Scientist: The binder covers a patch made mostly of loops on a Sinobaca glycerophosphoryl diester phosphodiesterase.

The target is MTQWFAHRGVSIAKPENTMAAFKLAEEKGADGIELDVQLTRDNKVIVMHDLSINRTTNGRGTIRSKTWDDLKKLDAGSWFGGTYEPIPLLEDVVSWLSGNTLLVNIELKGPLKTMPDLIRAVKNIVEPALPASRVIISSFHHPTVVSLHEEWKEPEKALLVSSGLYKPLRYLQQAEVFSLHVKRQTISDKEMVELMEQGITVRVFTVNDEKALQRLINLQVDGIMTDHGILPITLSH

The starting minibinder is MTEEERLREIAKILFKLYVFGKLTYKQFLRLFSKEHGIPYDEDDDDDDDDVNDQIQDYIWYVVDIEDITFDELLNQ

Structure prediction before any mutation:
Amino acid sequence: MTQWFAHRGVSIAKPENTMAAFKLAEEKGADGIELDVQLTRDNKVIVMHDLSINRTTNGRGTIRSKTWDDLKKLDAGSWFGGTYEPIPLLEDVVSWLSGNTLLVNIELKGPLKTMPDLIRAVKNIVEPALPASRVIISSFHHPTVVSLHEEWKEPEKALLVSSGLYKPLRYLQQAEVFSLHVKRQTISDKEMVELMEQGITVRVFTVNDEKALQRLINLQVDGIMTDHGILPITLSH
Amino acid sequence: MTEEERLREIAKILFKLYVFGKLTYKQFLRLFSKEHGIPYDEDDDDDDDDVNDQIQDYIWYVVDIEDITFDELLNQ
């Protein structure tokens, strides 16, 4: 059965990567949330997609140039036309997650030099609070994902791709990673079905069009990341 | 200078201008996509997000150590 992940929360209705967006995902009955994490200058783990703070807050600059004390003053909600929302700390999202049953897909973002420190900080926050069975760790930087075999073995690991892969099954087997998160319209239906038949978990991002959602549900892909969180779409025929 | 090196330098300049508030978000998407050959339909909100995702993924590979330096020049 296809799992529904709210992409940065229910980001069509609430400001992305905020507690309001995540709480709406739970309210709507999504199976999980997807979020992006980065380190501040003083190594706090915050939830934000971009390297800069300009698009989704009332501030300017980069995350790596700011301390948490600088960032906690900012409003991450008003750019969306709504009310105040703080930038979440990952620890506060995880504390909230411990009170429900949602899955969480954590995408590792930020400068590559920060990845070892980011992994350790994320693990230290998540591992004591959530069972590994609820956690998926993903990145577009595949060596970072592979390093999790040594740094944080227990949670599911997923490779993100935004284009087609040559011989993806062989690549995944060599990486010892068995979840692939693919950008919509970059992989054929046949190739997705073939990967899933070979035991690969296939999730598709970011899918907002209802016809595309219906097609993916009919294919029974393992997961969908959508800004809607979840829609009442079922197998047709 | 190779084409790859040139594109990386353009990315750094555009990101710096954007971070410093000299470009709006839409101007940043337009200029970056034009210079890097990324197709962009600015009338489609979903395309804004797709183009931004591509840009952010590109930038975090090239704006490694210099992130802190950019911000120190602007924080007044």

What does that surface offer?

Colleague: Nonpolar spots at target Leu51 and Pro111, amid basic Arg8, Lys109, Lys113 and Lys183. The binder's third helix makes most contacts. Every structure and outcome here is a computed prediction, untested by experiment.

Scientist: Each step swaps binder residues on the baseline, the best design so far. How does predicted affinity change with tyrosine 18 to phenylalanine, glutamine 56 to arginine and aspartate 71 to asparagine? Tyr18 hydrogen-bonds to target Asn54, Gln56 to target Leu51's backbone, and Asp71 pairs with target Lys66.

Colleague: It probably falls sharply. No reliable pose emerges. Arginine may crowd Gln56's site, though any swap could be responsible.

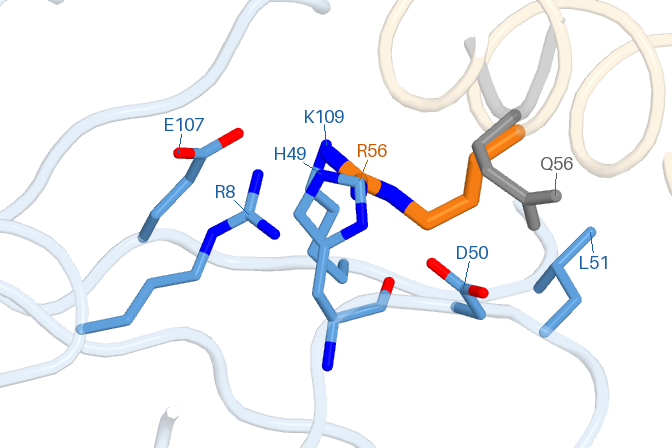
Glutamine 56 to arginine overlaid on the baseline pose near target His49, Asp50 and Leu51, with old side chain gray, new orange and target blue. Here and below, any dashes link polar atoms that lie close in one sampled model; the discussion ignores those that don't recur across predictions.

Scientist: Keep or toss asparagine 52 to aspartate, aspartate 53 to leucine and isoleucine 65 to phenylalanine, all third-helix? Asn52 hydrogen-bonds to target Asp50, Asp53 engages target Arg8 and His49, and Ile65 lacks stable contact.

Colleague: Toss; predicted binding is far worse, and placement uncertain. Plausibly Asp52 repels target Asp50, while leucine forfeits a salt bridge.

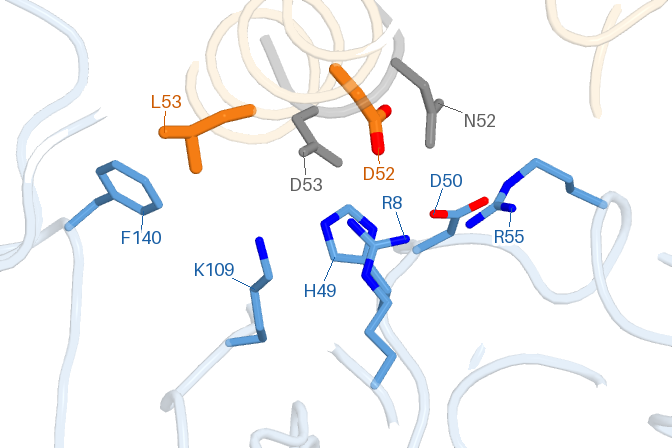
Asparagine 52 to aspartate and aspartate 53 to leucine near target Arg8, His49 and Asp50.

Scientist: Do phenylalanine 15 to arginine and tryptophan 60 to glutamine weaken or strengthen the grip? First-helix Phe15 rests against target Ser52 and Thr62; third-helix Trp60 covers the target's Lys109–Leu112 loop.

Colleague: They greatly weaken the predicted grip. Nothing docks convincingly, perhaps because both aromatic surfaces are gone.

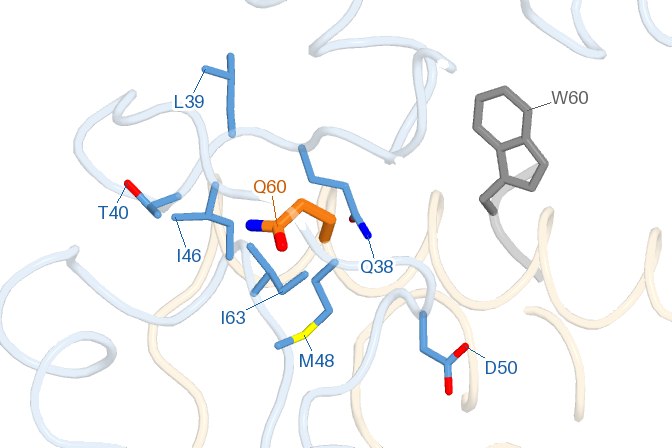
Tryptophan 60 to glutamine overlaid on the baseline pose near target Gln38, Met48 and Asp50.

Scientist: What about phenylalanine 15 to isoleucine and tryptophan 60 to arginine at those same sites, plus aspartate 67 to glutamate, a loop residue without lasting contact?

Colleague: Affinity probably drops. The binder shifts, Ile15 disengages, Glu67 grazes target Lys113, and Arg60 only brushes the target. Arginine seems a poor substitute for a broad ring.

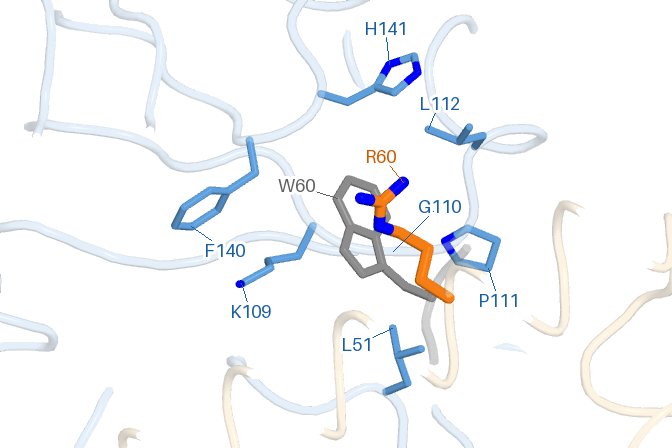
Tryptophan 60 to arginine near target Leu51, Gly110 and Leu112.

Scientist: Keep or toss asparagine 52 to serine and glutamine 54 to aspartate? Asn52 bonds to target Asp50; nearby Gln54 skims target Lys183.

Colleague: Toss; modelled binding worsens. Ser52 may be too short to hold the hydrogen bond. Asp54 loses contact, and the shifted binder's Asp53 leaves target Arg8.

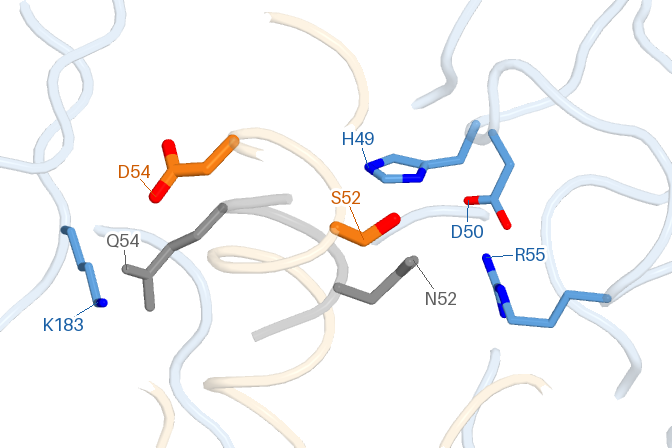
Asparagine 52 to serine and glutamine 54 to aspartate near target Asp50 and Lys183.

Scientist: Is the grip weaker or stronger with glutamine 56 to arginine and aspartate 64 to histidine? Gln56 lies against target His49 and Asp50; farther along its helix, Asp64 grazes target Lys113.

Colleague: Predicted to be much weaker, with no trustworthy pose. Arg56 is again suspect, though never tried alone.

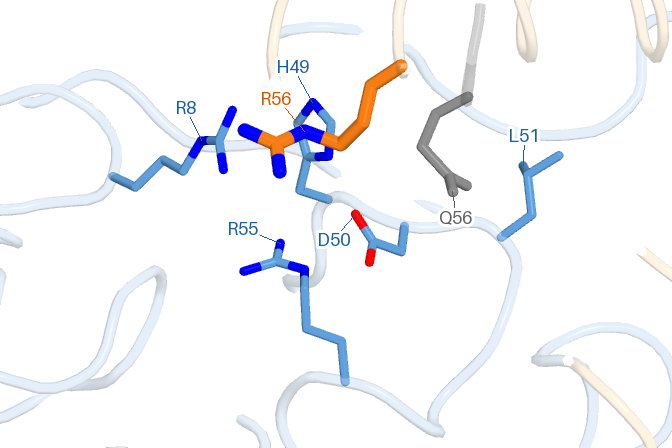
Glutamine 56 to arginine near target Arg8, His49 and Leu51.

Scientist: How does affinity respond to glutamine 56 to leucine, isoleucine 59 to aspartate and valine 63 to tryptophan? Along the third helix, Gln56 and Ile59 meet target Leu51; Val63 has no regular partner.

Colleague: It probably plummets, and the pose is unresolved. Leucine's side chain cannot hydrogen-bond, and aspartate likely suits greasy Leu51 poorly.

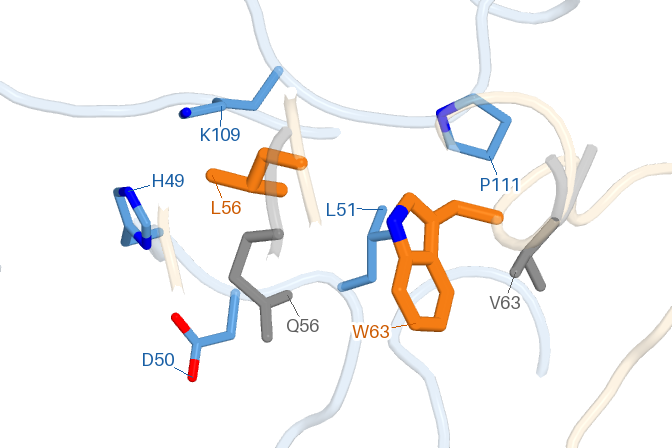
Glutamine 56 to leucine and valine 63 to tryptophan overlaid on the baseline pose near target Leu51 and Pro111.

Scientist: Keep or toss phenylalanine 20 to valine and isoleucine 59 to alanine? First-helix Phe20 brushes target Arg60; Ile59 touches target Leu51.

Colleague: Either; predicted binding is about level, so the baseline stays. Both contacts persist, suggesting neither position requires bulk.

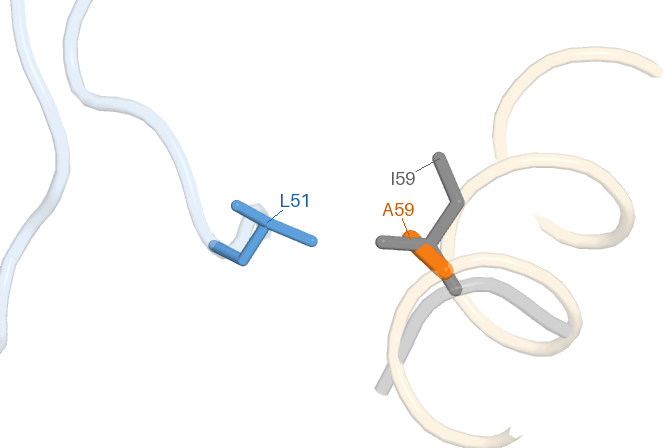
Isoleucine 59 to alanine beside target Leu51.

Scientist: Do leucine 7 to lysine and isoleucine 59 to leucine loosen or tighten the grip? First-helix Leu7 makes no consistent contact, while Ile59 leans on target Leu51.

Colleague: They tighten it in the prediction, making this the baseline. Leu59 retains that contact and Lys7 stays unengaged. The pose shifts, pairing binder Asp50 with target Lys183 and binder Asp67 with target Lys113. Leucine's shape may help, but neither swap is isolated.

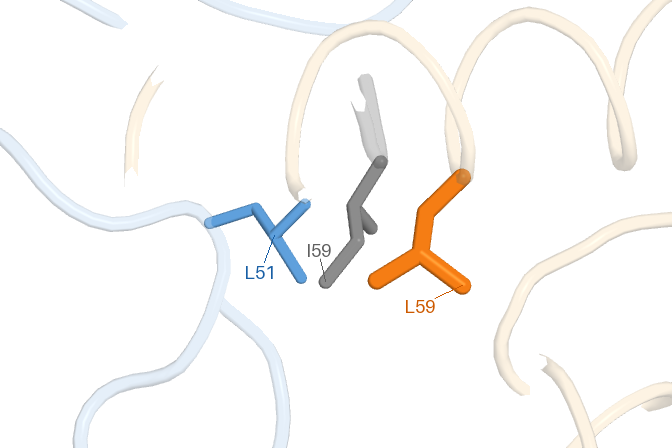
Isoleucine 59 to leucine beside target Leu51.

Scientist: How does affinity change with valine 19 to leucine, aspartate 53 to glutamate and aspartate 64 to leucine? First-helix Val19 meets target Asn54 and Gly61, Asp53 now engages target His49 and Lys109, and Asp64 touches target Leu112.

Colleague: It probably falls steeply, without a dependable pose. Extra length at 19 or 53 could spoil a close fit.

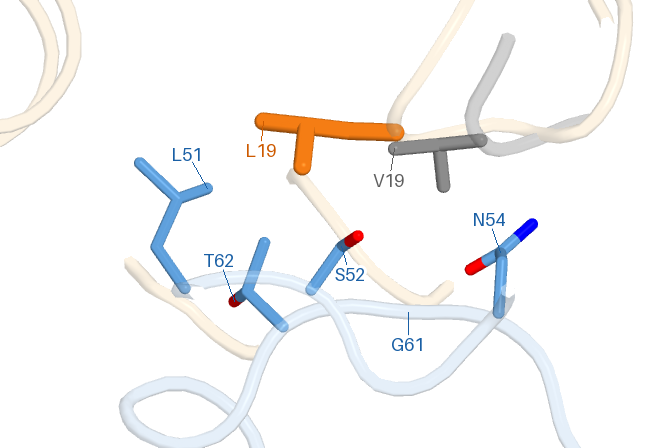
Valine 19 to leucine overlaid on the baseline pose near target Asn54 and Gly61.

Scientist: Keep or toss tyrosine 18 to histidine, aspartate 46 to glutamine and aspartate 53 to arginine? First-helix Tyr18 bonds to target Asn54, third-helix Asp46 to target Asn208, and Asp53 pairs with target Lys109.

Colleague: Toss; computed binding declines. His18 preserves the backbone bond, but Gln46 only skims Asn208. Arg53 reaches target Phe140 and Phe205, near Lys183, which may repel it.

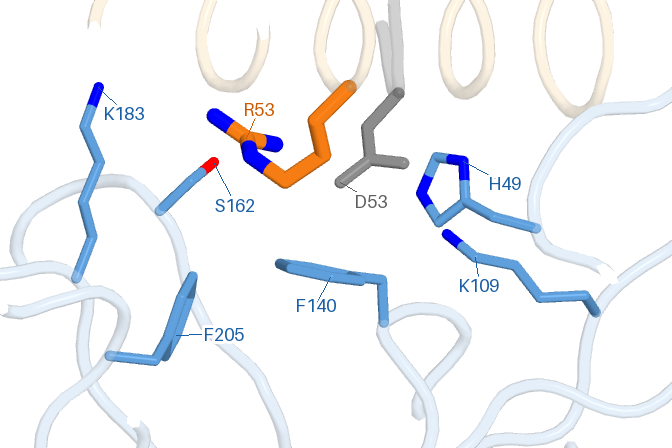
Aspartate 53 to arginine near target Phe140, Lys183 and Phe205.

Scientist: Is the grip weakened or strengthened by valine 19 to glutamate, aspartate 46 to tyrosine and aspartate 50 to tryptophan? Val19 touches target Gly61, Asp46 bonds to target Asn208, and third-helix Asp50 pairs with target Lys183 and Arg184.

Colleague: Greatly weakened, by prediction. Glu19 keeps its contacts, Tyr46 disengages, and Trp50 merely rests against Lys183. Losing the salt bridges likely contributes.

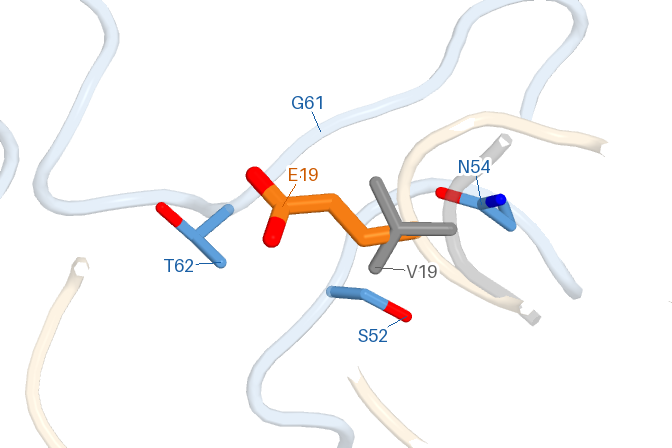
Valine 19 to glutamate near target Asn54, Gly61 and Thr62.

Scientist: What happens to affinity with tyrosine 25 to tryptophan, aspartate 53 to phenylalanine and glutamine 56 to glutamate? Second-helix Tyr25 contacts target Arg55, Asp53 target His49 and Lys109, and Gln56 target Leu51.

Colleague: It probably drops a long way. The binder moves, Trp25 loses contact, and Phe53 meets target Phe140 and His141. Glu56 loses the backbone bond, plausibly because it cannot donate one.

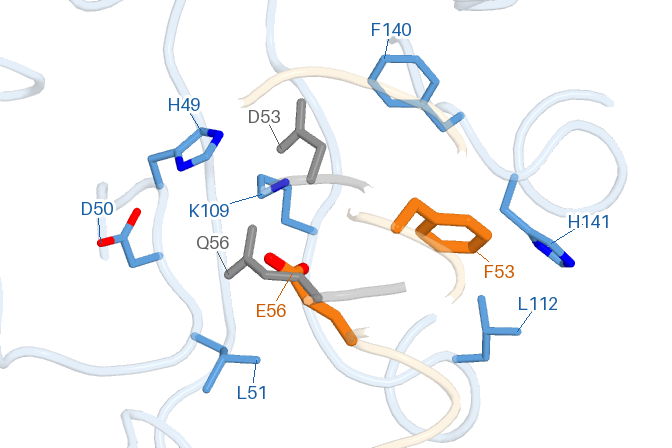
Glutamine 56 to glutamate and aspartate 53 to phenylalanine near target Leu51, Phe140 and His141.

Scientist: Keep or toss phenylalanine 15 to tyrosine, tryptophan 60 to phenylalanine and aspartate 71 to glutamate? Both rings touch target Leu51; fourth-helix Asp71 touches target Ser65.

Colleague: Either; predicted binding hardly changes, and the baseline stands. Glu71 disengages, but Tyr15 keeps its partners and Phe60 covers target Leu51, Lys109 and Gly110. A smaller ring apparently suffices.

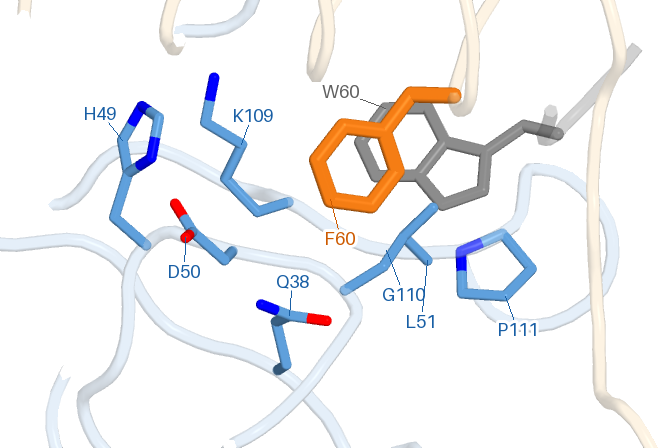
Tryptophan 60 to phenylalanine near target Gln38, Leu51 and Lys109.

Scientist: Do glutamine 56 to asparagine and leucine 73 to isoleucine weaken or strengthen the grip? Gln56 bonds to target Leu51's backbone; fourth-helix Leu73 has no steady partner.

Colleague: Neither; the modelled grip is essentially unchanged, as is the baseline. Ile73 stays unengaged, and the shorter amide of Asn56 still makes the bond, which may explain the tolerance.

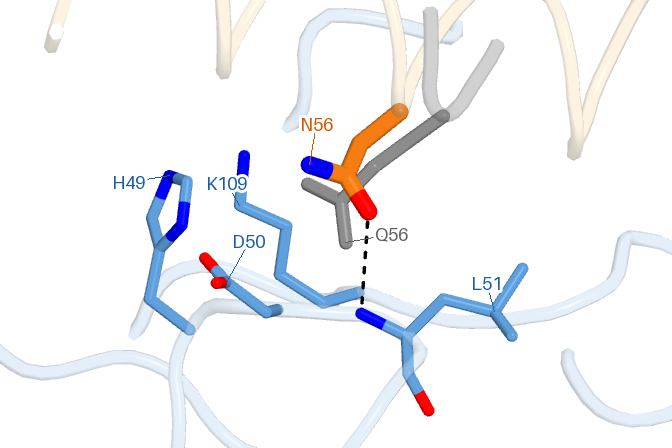
Glutamine 56 to asparagine near target Asp50 and Leu51.

Scientist: How is affinity affected by phenylalanine 15 to leucine, phenylalanine 20 to lysine and glutamine 56 to asparagine? Phe15 touches target Leu51, Ser52 and Thr62, Phe20 grazes target Arg60, and Gln56 bonds to target Leu51.

Colleague: It probably rises, and these swaps carry forward. Leu15 and Asn56 both contact Leu51, Asn56 keeping its bond, while Lys20 gains a backbone hydrogen bond to Arg60. Since Asn56 brought no gain earlier, the first-helix swaps may matter more.

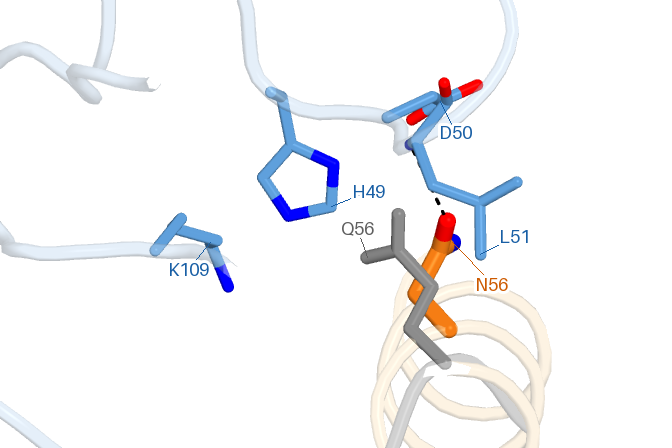
Glutamine 56 to asparagine near target His49, Asp50 and Leu51.

Scientist: Which design is best overall?

Colleague: That one, carrying Lys7, Leu15, Lys20, Asn56 and Leu59. It is predicted to bind far better than the start, with a confidently modelled interface.

Its sequence is MTEEERKREIAKILLKLYVKGKLTYKQFLRLFSKEHGIPYDEDDDDDDDDVNDQINDYLWYVVDIEDITFDELLNQ

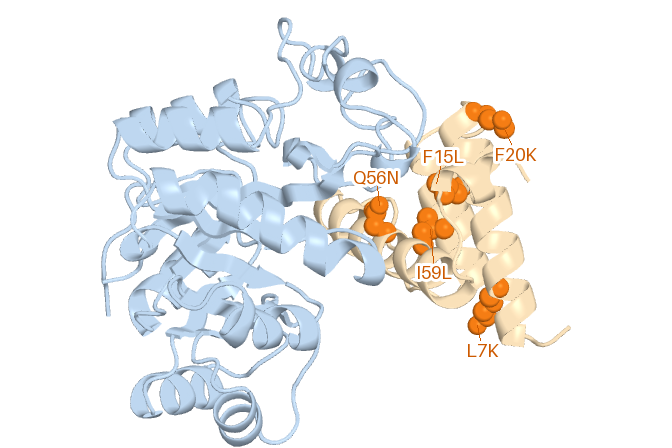
The final complex, target pale blue and binder pale orange, with side chains changed from the start as orange spheres.

Scientist: What does this target want from a binder?

Colleague: The predictions favor nonpolar cover for target Leu51 from binder Leu15, Leu59 and Phe70, an aromatic ring at 60 against the Lys109 loop, and an amide at 56 bonding to Leu51's backbone. Binder aspartates 49, 50, 53 and 67 match target Arg8, Lys183, Lys109 and Lys113, while binder residues 18 to 20 add backbone hydrogen bonds and Asn52 bonds to target Asp50.

Swaps always came in groups, so blame is uncertain. Still, the predictions argue against replacing Asp53, Asn52 or Val19, putting charge at 56 or 59, or giving up the ring at 60.